Interviewer: The target is the peptidase S24/S26A/S26B/S26C domain-containing protein from Oscillospiraceae bacterium.

Its sequence is: MNNRIYKTTKELTPFIKEMLENNKSVQLTVTGNSMFPLFKHLRDTVTVKKTDDYKKYDIILYLRKNGELVLHRVVKVKDEVFYLCGDNQILIEYPIYKDQIMGKVTSFVRKGKSIKADSFISKFYAVFWCFLLKVRKPVIKALLKIWGFIKR

The starting minibinder is: SAALVRAADIVADRLVADPAAGRAEDRFRIPTPRGERDITIIAYLLPSDPDGDVVLQFIDPGDLYRPVVFDRRRKRIYPVTV

Predicted structure:
């Protein structure tokens, strides 16, 4: 594709990691739909910073074993294991360890409006959306199981 | 913006002219809808890029780093995405 409207992070991971390790705030453009409806592909940006600790509801930038940088929400922390899920997904990714986490979203620009991640509206959205995940996940899984049975 | 692209091109050209330095840096005053804005631009070579693209770091006030990729052939700035 010669529509060079963005560059993927794989080649740029060393630069991003170095900036974050040096306590810089780094602005990145969101791609894909995994954090929809909060973030939309190429519409919104996030500001990420490395911090000393990460907790439930944080949106974190982390490195998968395959070298992919990913931006997902912490839905659970237990025994130093992080459980991650995109806001538009039902599959929970674990185990994720602290040494894979490069930083968390501290603010973002959504539809051109700058919003702090620790604002009341951001916190309320996170709690509400994670509650909805708990409801929709078993429903969707049950429907997929029924669909698979019918198609057998 | 055209002004930002011109600034990026200046820093990128300096880098290419002296690649042994490994980076080039300059400060610019860029017009924006809210007035003029100081920005620092640092350019780095992408070691494995066949197109000769460069990485630019735009440093806004408050140490906000905005990495971008600059396509020197097309004179275009592309965002770094996640």
């Amino acid at each position: 594709m010669n529509n060079r409207i963005y560059k993927t992070t794989k080649e740029l991971t060393p630069f991003i990691k170095e900036m974050l390790e040096n306590n810089k705030s780094v602005q990145l453009t969101v791609t894909g739909n995994s954090m929809f409806p909060l973030f939309k592909h190429l519409r919104d940006t996030v500001t990420v910073k490395k911090t000393d600790d990460y907790k439930k509801y944080d949106i974190i930038l982390y490195l998968r074993k395959n070298g992919e940088l990913v931006l997902h929400r912490v839905v659970k922390v237990k025994d130093e294991v992080f459980y991650l899920c995109g806001d538009n997904q039902i599959l929970i990714e674990y185990p994720i360890y602290k040494d894979q986490i490069m930083g968390k979203v501290t603010s973002f620009v959504r539809k051109g409006k700058s919003i702090k991640a620790d604002s009341f509206i951001s916190k309320f959205y996170a709690v509400f959306w994670c509650f909805l995940l708990k409801v929709r996940k078993p429903v969707i899984k049950a429907l997929l199981k029924i669909w698979g049975f019918i198609k057998r | 913006s055209a002004a930002l692209v011109r600034a990026a091109d200046i820093v990128a050209d300096r880098l290419v002219a002296d690649p042994a330095a490994g980076r080039a840096e300059d400060r610019f005053r860029i017009p924006t809808p809210r007035g003029e804005r100081d920005i620092t631009i640092i350019a780095y070579l992408l070691p494995s890029d066949p197109d000769g693209d460069v990485v630019l770091q735009f440093i806004d006030p408050g140490d906000l780093y905005r990495p971008v990729v600059f396509d020197r052939r097309r004179k275009r700035i592309y965002p770094v995405t996640v």

Designer: All the structures and binding outcomes we discuss are computed, not measured.

Interviewer: The first variant changes the binder's V to R at position 54, in strand 3, where valine makes no lasting target contact. Is that bad news for binding?

Designer: No, the prediction is good news, and this becomes the reference. R54 lies against target Y6 and hydrogen-bonds to it, while binder P47 and S48 pick up target E11. These gains may outweigh some lost packing and the nearby positive charge of target R4.

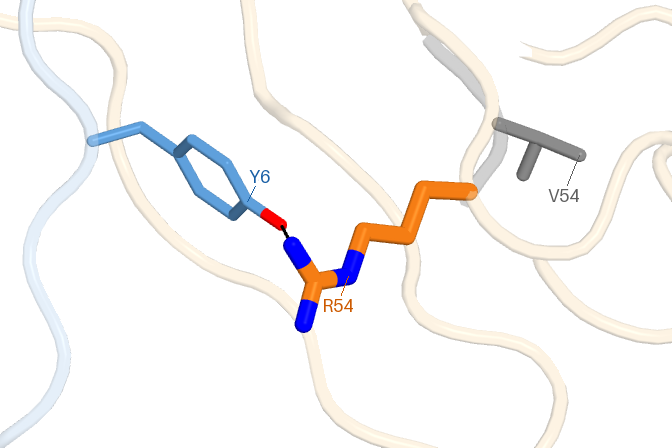
V to R at position 54 beside target Y6, with the old side chain gray, the new one orange and target residues blue. Dashes in these pictures mark polar contacts in a single prediction; the text follows the consensus of the predictions, so the two can differ.

Interviewer: Take L to W at position 45, a loop residue that only grazes target F15. Better, worse or tie?

Designer: A predicted tie, so the reference stays. Tryptophan also just brushes F15, suggesting that extra bulk here finds little to cover.

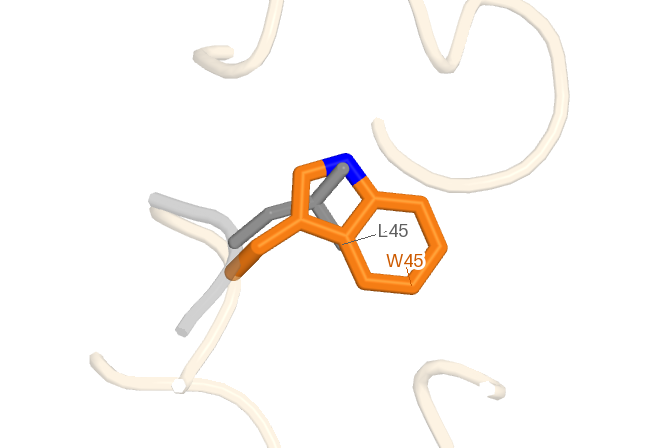
L to W at position 45, with no target residue near enough to draw.

Interviewer: Now Y to F at position 65 with V to P at position 80. In strand 4, Y65 touches target M19 and K24. In strand 5, V80 touches target T8 and L12. Favourable or unfavourable?

Designer: Strongly unfavourable, as modelled. F65 keeps its neighbours and adds target V26, while P80 loses target T8. Proline lacks an amide hydrogen and may strain the strand, although its backbone bond to target T29 survives. Neither mutation can be blamed separately.

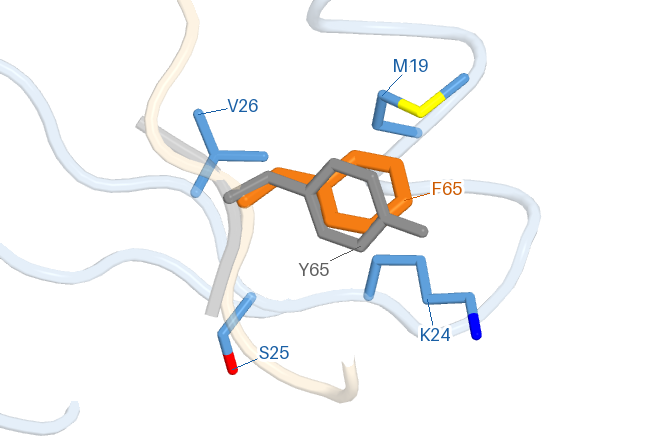
Y to F at position 65, with target M19, K24, S25 and V26.

Interviewer: Binder T81, in strand 5, touches target I5, Y6, T29 and T31 and pairs with the backbone of Y6 and T8. Is T to V at position 81 bad news?

Designer: No, predicted binding improves, making this the reference. V81 keeps only the packing against T29 and T31, while binder F58 gains target I16. Replacing a hydroxyl with a methyl may suit this spot, though the local contacts don't explain the gain.

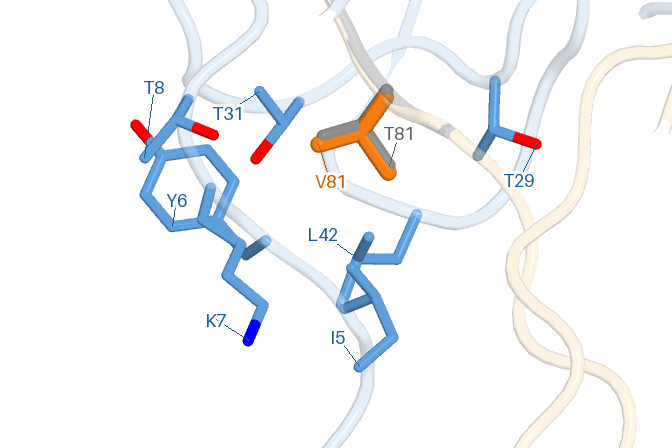
T to V at position 81, with target residues including Y6, T8, T29 and T31.

Interviewer: Try V to T at position 81 with V to S at position 82. V81 touches target T29 and T31, and the terminal V82 nestles among target L28, L69 and L71. Better, worse or tie?

Designer: Worse in the prediction. Both new residues add hydrogen bonds, but of those leucines S82 reaches only L28. Lost hydrophobic packing probably matters, though undoing the previous mutation may also contribute.

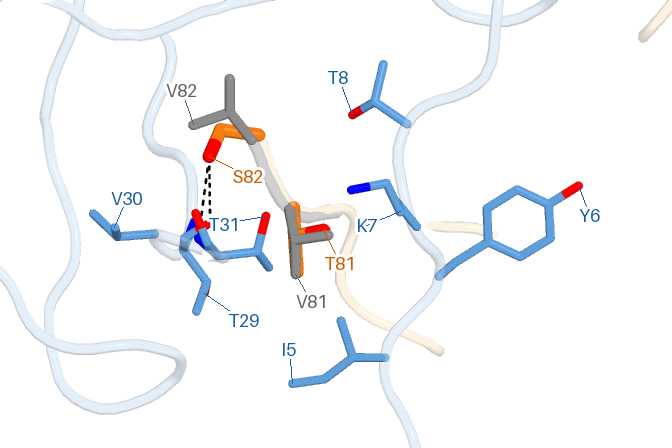
V to T at position 81 and V to S at position 82, with target residues including T8, T29 and T31.

Interviewer: What about L to I at position 64 with P to E at position 79? L64, in strand 4, contacts target S25, Q27 and T47. P79, in strand 5, skims target R4 and I5. Favourable or unfavourable?

Designer: Favourable, as computed, and both enter the reference. I64 keeps Q27 and T47. E79 pairs with the backbone of target R4 and Y6 and hydrogen-bonds to target T29. Removing proline plausibly frees the strand to pair, but neither mutation is tested alone.

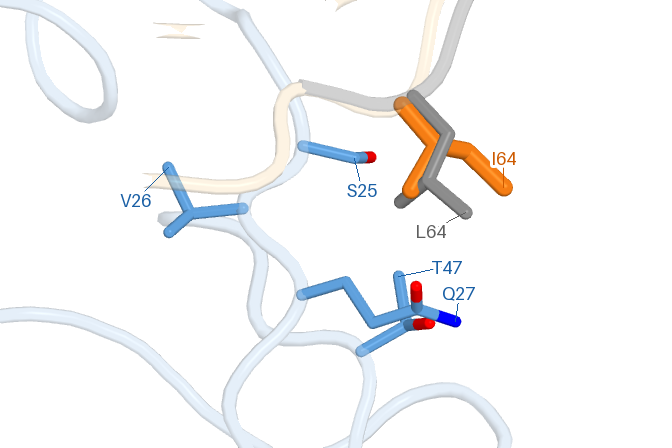
L to I at position 64, with target S25, V26, Q27 and T47.

Interviewer: The binder's loop residue L46 rests against target E11. Is L to M at position 46 bad news?

Designer: Neither good nor bad in the prediction, so leucine stays. Methionine reaches target L12 as well, but one hydrophobic side chain seems to serve about as well as the other.

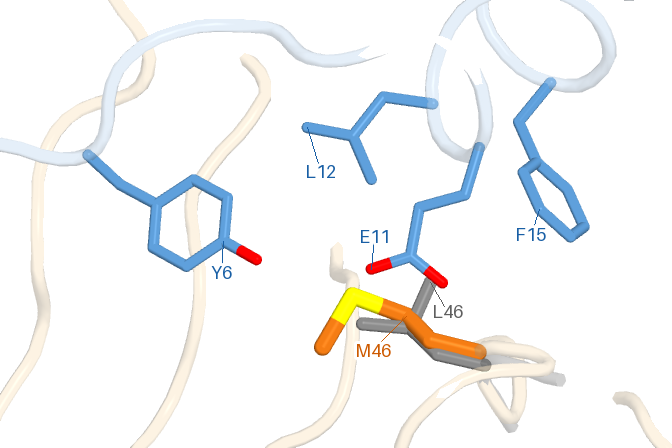
L to M at position 46, with target Y6, E11, L12 and F15.

Interviewer: Binder V81 now touches target I5, K7, T29 and T31 and pairs with the backbone of Y6 and T8. Tag V to A at position 81: better, worse or tie?

Designer: A computed tie, and valine stays. Alanine gives up I5 and K7 but keeps T29, T31 and the pairing. A small nonpolar side chain appears sufficient.

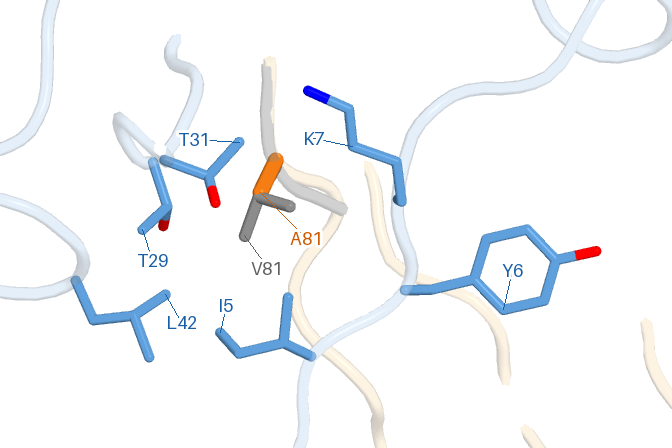
V to A at position 81, with target residues including I5, K7, T29 and T31.

Interviewer: This variant combines I to E at position 42 in strand 2, D to S at position 49 in a loop, and P to E at position 61 in strand 3. None of the old residues contacts the target consistently. Favourable or unfavourable?

Designer: Predicted to be favourable, and all three join the reference. The new residues make no consistent contact either. Elsewhere, binder V81 gains a hydrogen bond to target T8, and binder V82 regains target L71. The effect may be indirect, and the contacts don't reveal which mutation matters.

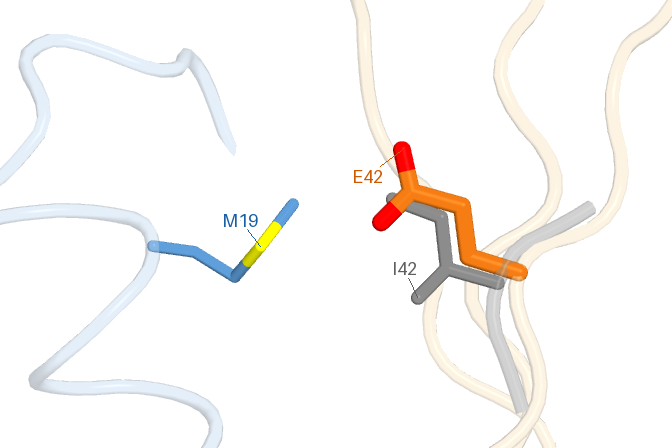
I to E at position 42, with target M19.

Interviewer: Binder F58, in strand 3, lies against F15, I16 and M19 on a target helix. Is F to A at position 58 bad news?

Designer: Yes, predicted binding is far worse. Alanine scarcely reaches M19 and loses the others, and binder L46 loses target L12. The large ring probably fills a hydrophobic space that a methyl leaves empty.

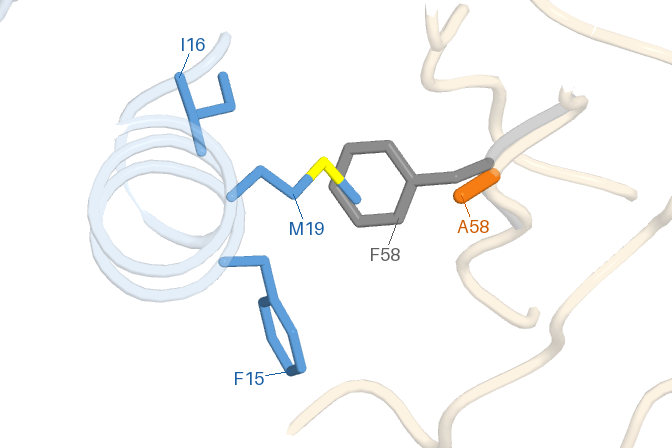
F to A at position 58, with target F15, I16 and M19.

Interviewer: Consider V to N at position 69 with V to T at position 82. V69, in strand 4, touches target Y6, and V82 sits among target L28, L61, L69 and L71. Better, worse or tie?

Designer: Far worse, as modelled. The binder cannot be placed reliably, so its new contacts are unknown. Both mutations put polar groups where valines were packed, which may be costly at either site.

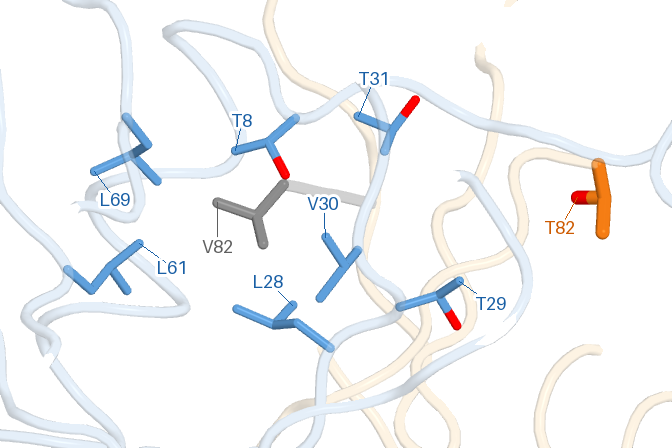
V to T at position 82, laid onto the reference's pose, with target residues including L28, L61 and L69.

Interviewer: Then Y to F at position 44 with F to H at position 58. Y44, in strand 2, touches target F15, while F58 covers target F15, I16 and M19. Favourable or unfavourable?

Designer: Very unfavourable in the prediction. F44 still meets F15, but H58 keeps only M19. I suspect the smaller, more polar histidine, which would fit the alanine result, though losing the hydroxyl at 44 could contribute.

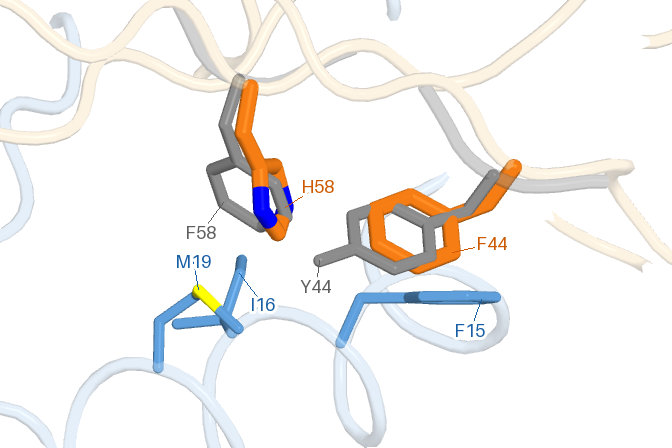
F to H at position 58 and Y to F at position 44, with target F15, I16 and M19.

Interviewer: Binder I77, in strand 5, hardly reaches target R4. Is I to L at position 77 bad news?

Designer: No, it is computed as neutral, and isoleucine stays. Leucine's contact with R4 is just as faint, so the branching probably matters little.

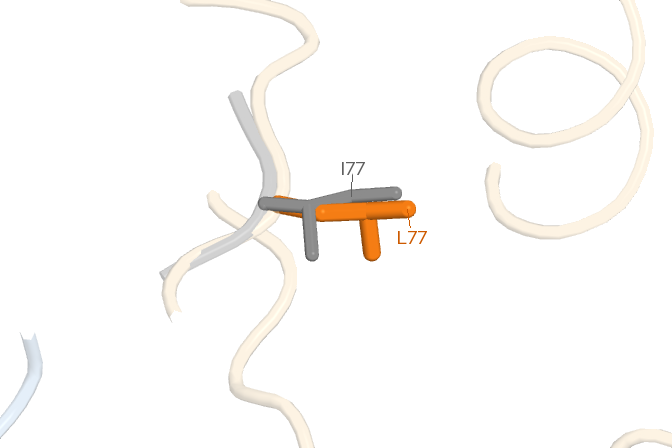
I to L at position 77, with no target residue near enough to show.

Interviewer: Pair L to D at position 46 with V to Y at position 69. L46 touches target E11 and L12, and V69 touches target Y6. Better, worse or tie?

Designer: Predicted to be far worse. D46 only grazes E11, Y69 only grazes L12, and binder S48 loses its hydrogen bonds to E11. Aspartate may repel that glutamate, and tyrosine may be too bulky, but their effects aren't separated.

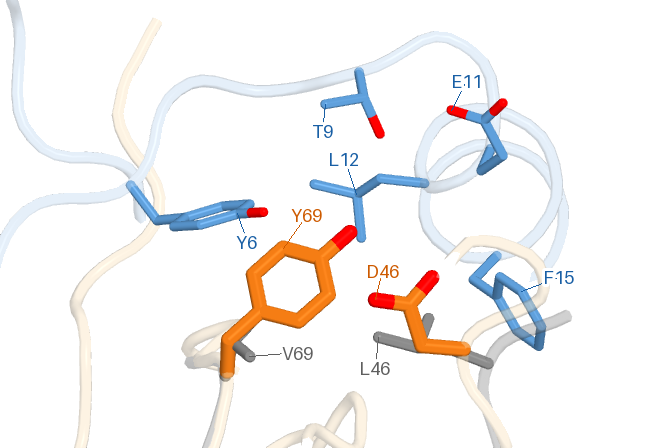
V to Y at position 69 and L to D at position 46, with target residues including Y6, E11 and L12.

Interviewer: The binder's loop residue S48 hydrogen-bonds to target E11 through both backbone and side chain. Is S to N at position 48 favourable or unfavourable?

Designer: Neither; the prediction looks neutral, so serine stays. Asparagine keeps a side-chain bond to E11 and trades the backbone bond for packing, apparently an even exchange.

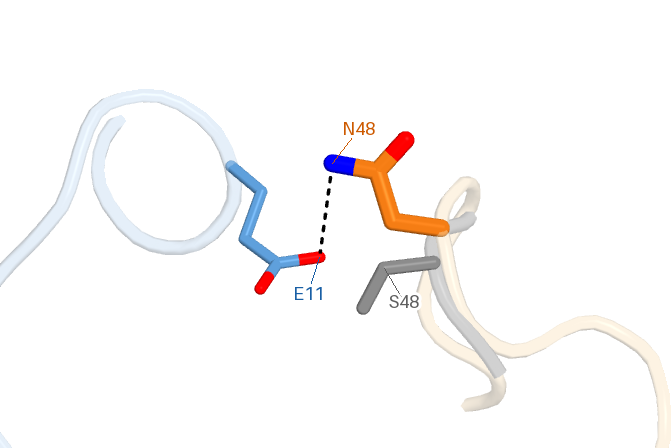
S to N at position 48, with target E11.

Interviewer: Binder L56, in strand 3, presses against target L12 and F15. Is L to Y at position 56 bad news?

Designer: Yes, very bad for predicted binding. Tyrosine touches the same residues, but binder L46 loses target L12 and binder I64 loses target Q27. The bigger ring may crowd a snug site and shift the binder.

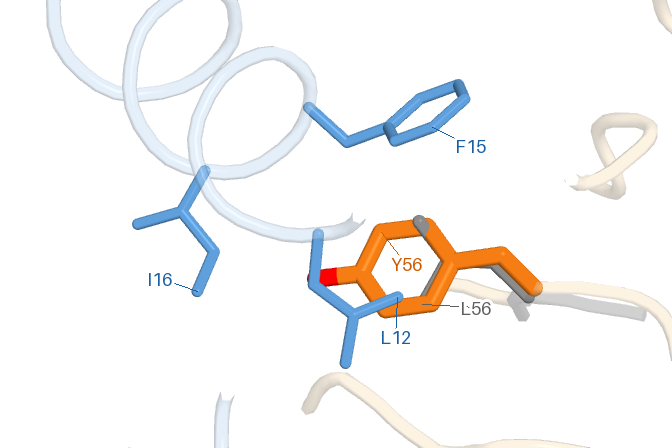
L to Y at position 56, with target L12, F15 and I16.

Interviewer: Take Y to Q at position 65, Y to Q at position 78 and V to D at position 81. Y65 touches target M19 and K24, Y78 in strand 5 touches target R4 and I5, and V81 touches target I5, K7, T29 and T31. Better, worse or tie?

Designer: Worse, as computed. Q65 keeps its contacts and adds target V26, while Q78 shifts to target N3 and Y6. D81 hydrogen-bonds to target T8 and T31 but loses T29, and binder V82 loses target L69. Partly burying a charge could be the cost, as could removing the aromatic rings.

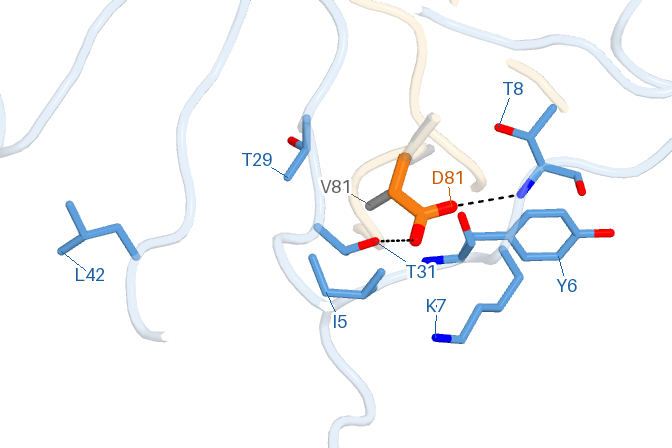
V to D at position 81, with target residues including I5, K7, T8 and T31.

Interviewer: Which design comes out best overall?

Designer: The reference carrying E42, S49, R54, E61, I64, E79 and V81. It is predicted to bind far better than the start, with a confidently modelled interface.

Its sequence is: SAALVRAADIVADRLVADPAAGRAEDRFRIPTPRGERDITIEAYLLPSSPDGDRVLQFIDEGDIYRPVVFDRRRKRIYEVVV

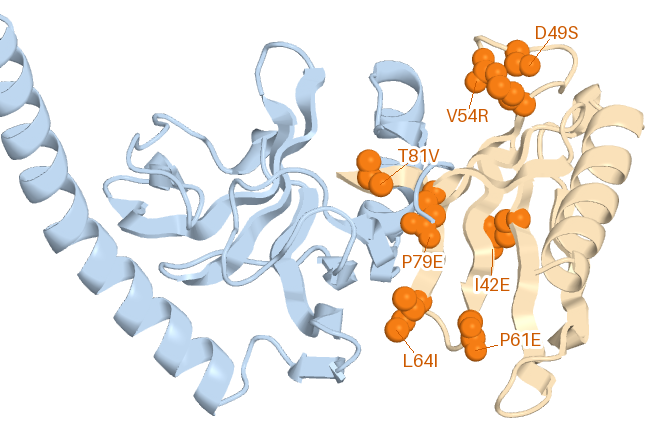
The whole final complex, with the target pale blue, the binder pale orange and side chains that differ from the start as orange spheres.

Interviewer: What does this target want from a binder?

Designer: The predictions favour backbone pairing supported by well-fitted hydrophobic side chains. Binder Y65 pairs with target S25 and Q27, binder E79 and V81 with target R4, Y6 and T8, and binder V82 with target T29 and T31. Position 81 suits a small nonpolar residue, valine or alanine, and valine at 82 fits the target's leucine cluster.

Against the target helix, they favour phenylalanine at binder position 58, leucine at 56, leucine or methionine at 46, and a hydrogen-bond donor such as serine or asparagine at 48 for target E11. They argue most directly against alanine at 58 and tyrosine at 56. With less certainty, because the mutations come in combinations, they also discourage histidine at 58, proline at 79 or 80, aspartate at 46 or 81, a polar residue at 82, and a polar or bulky replacement for the binder's V69.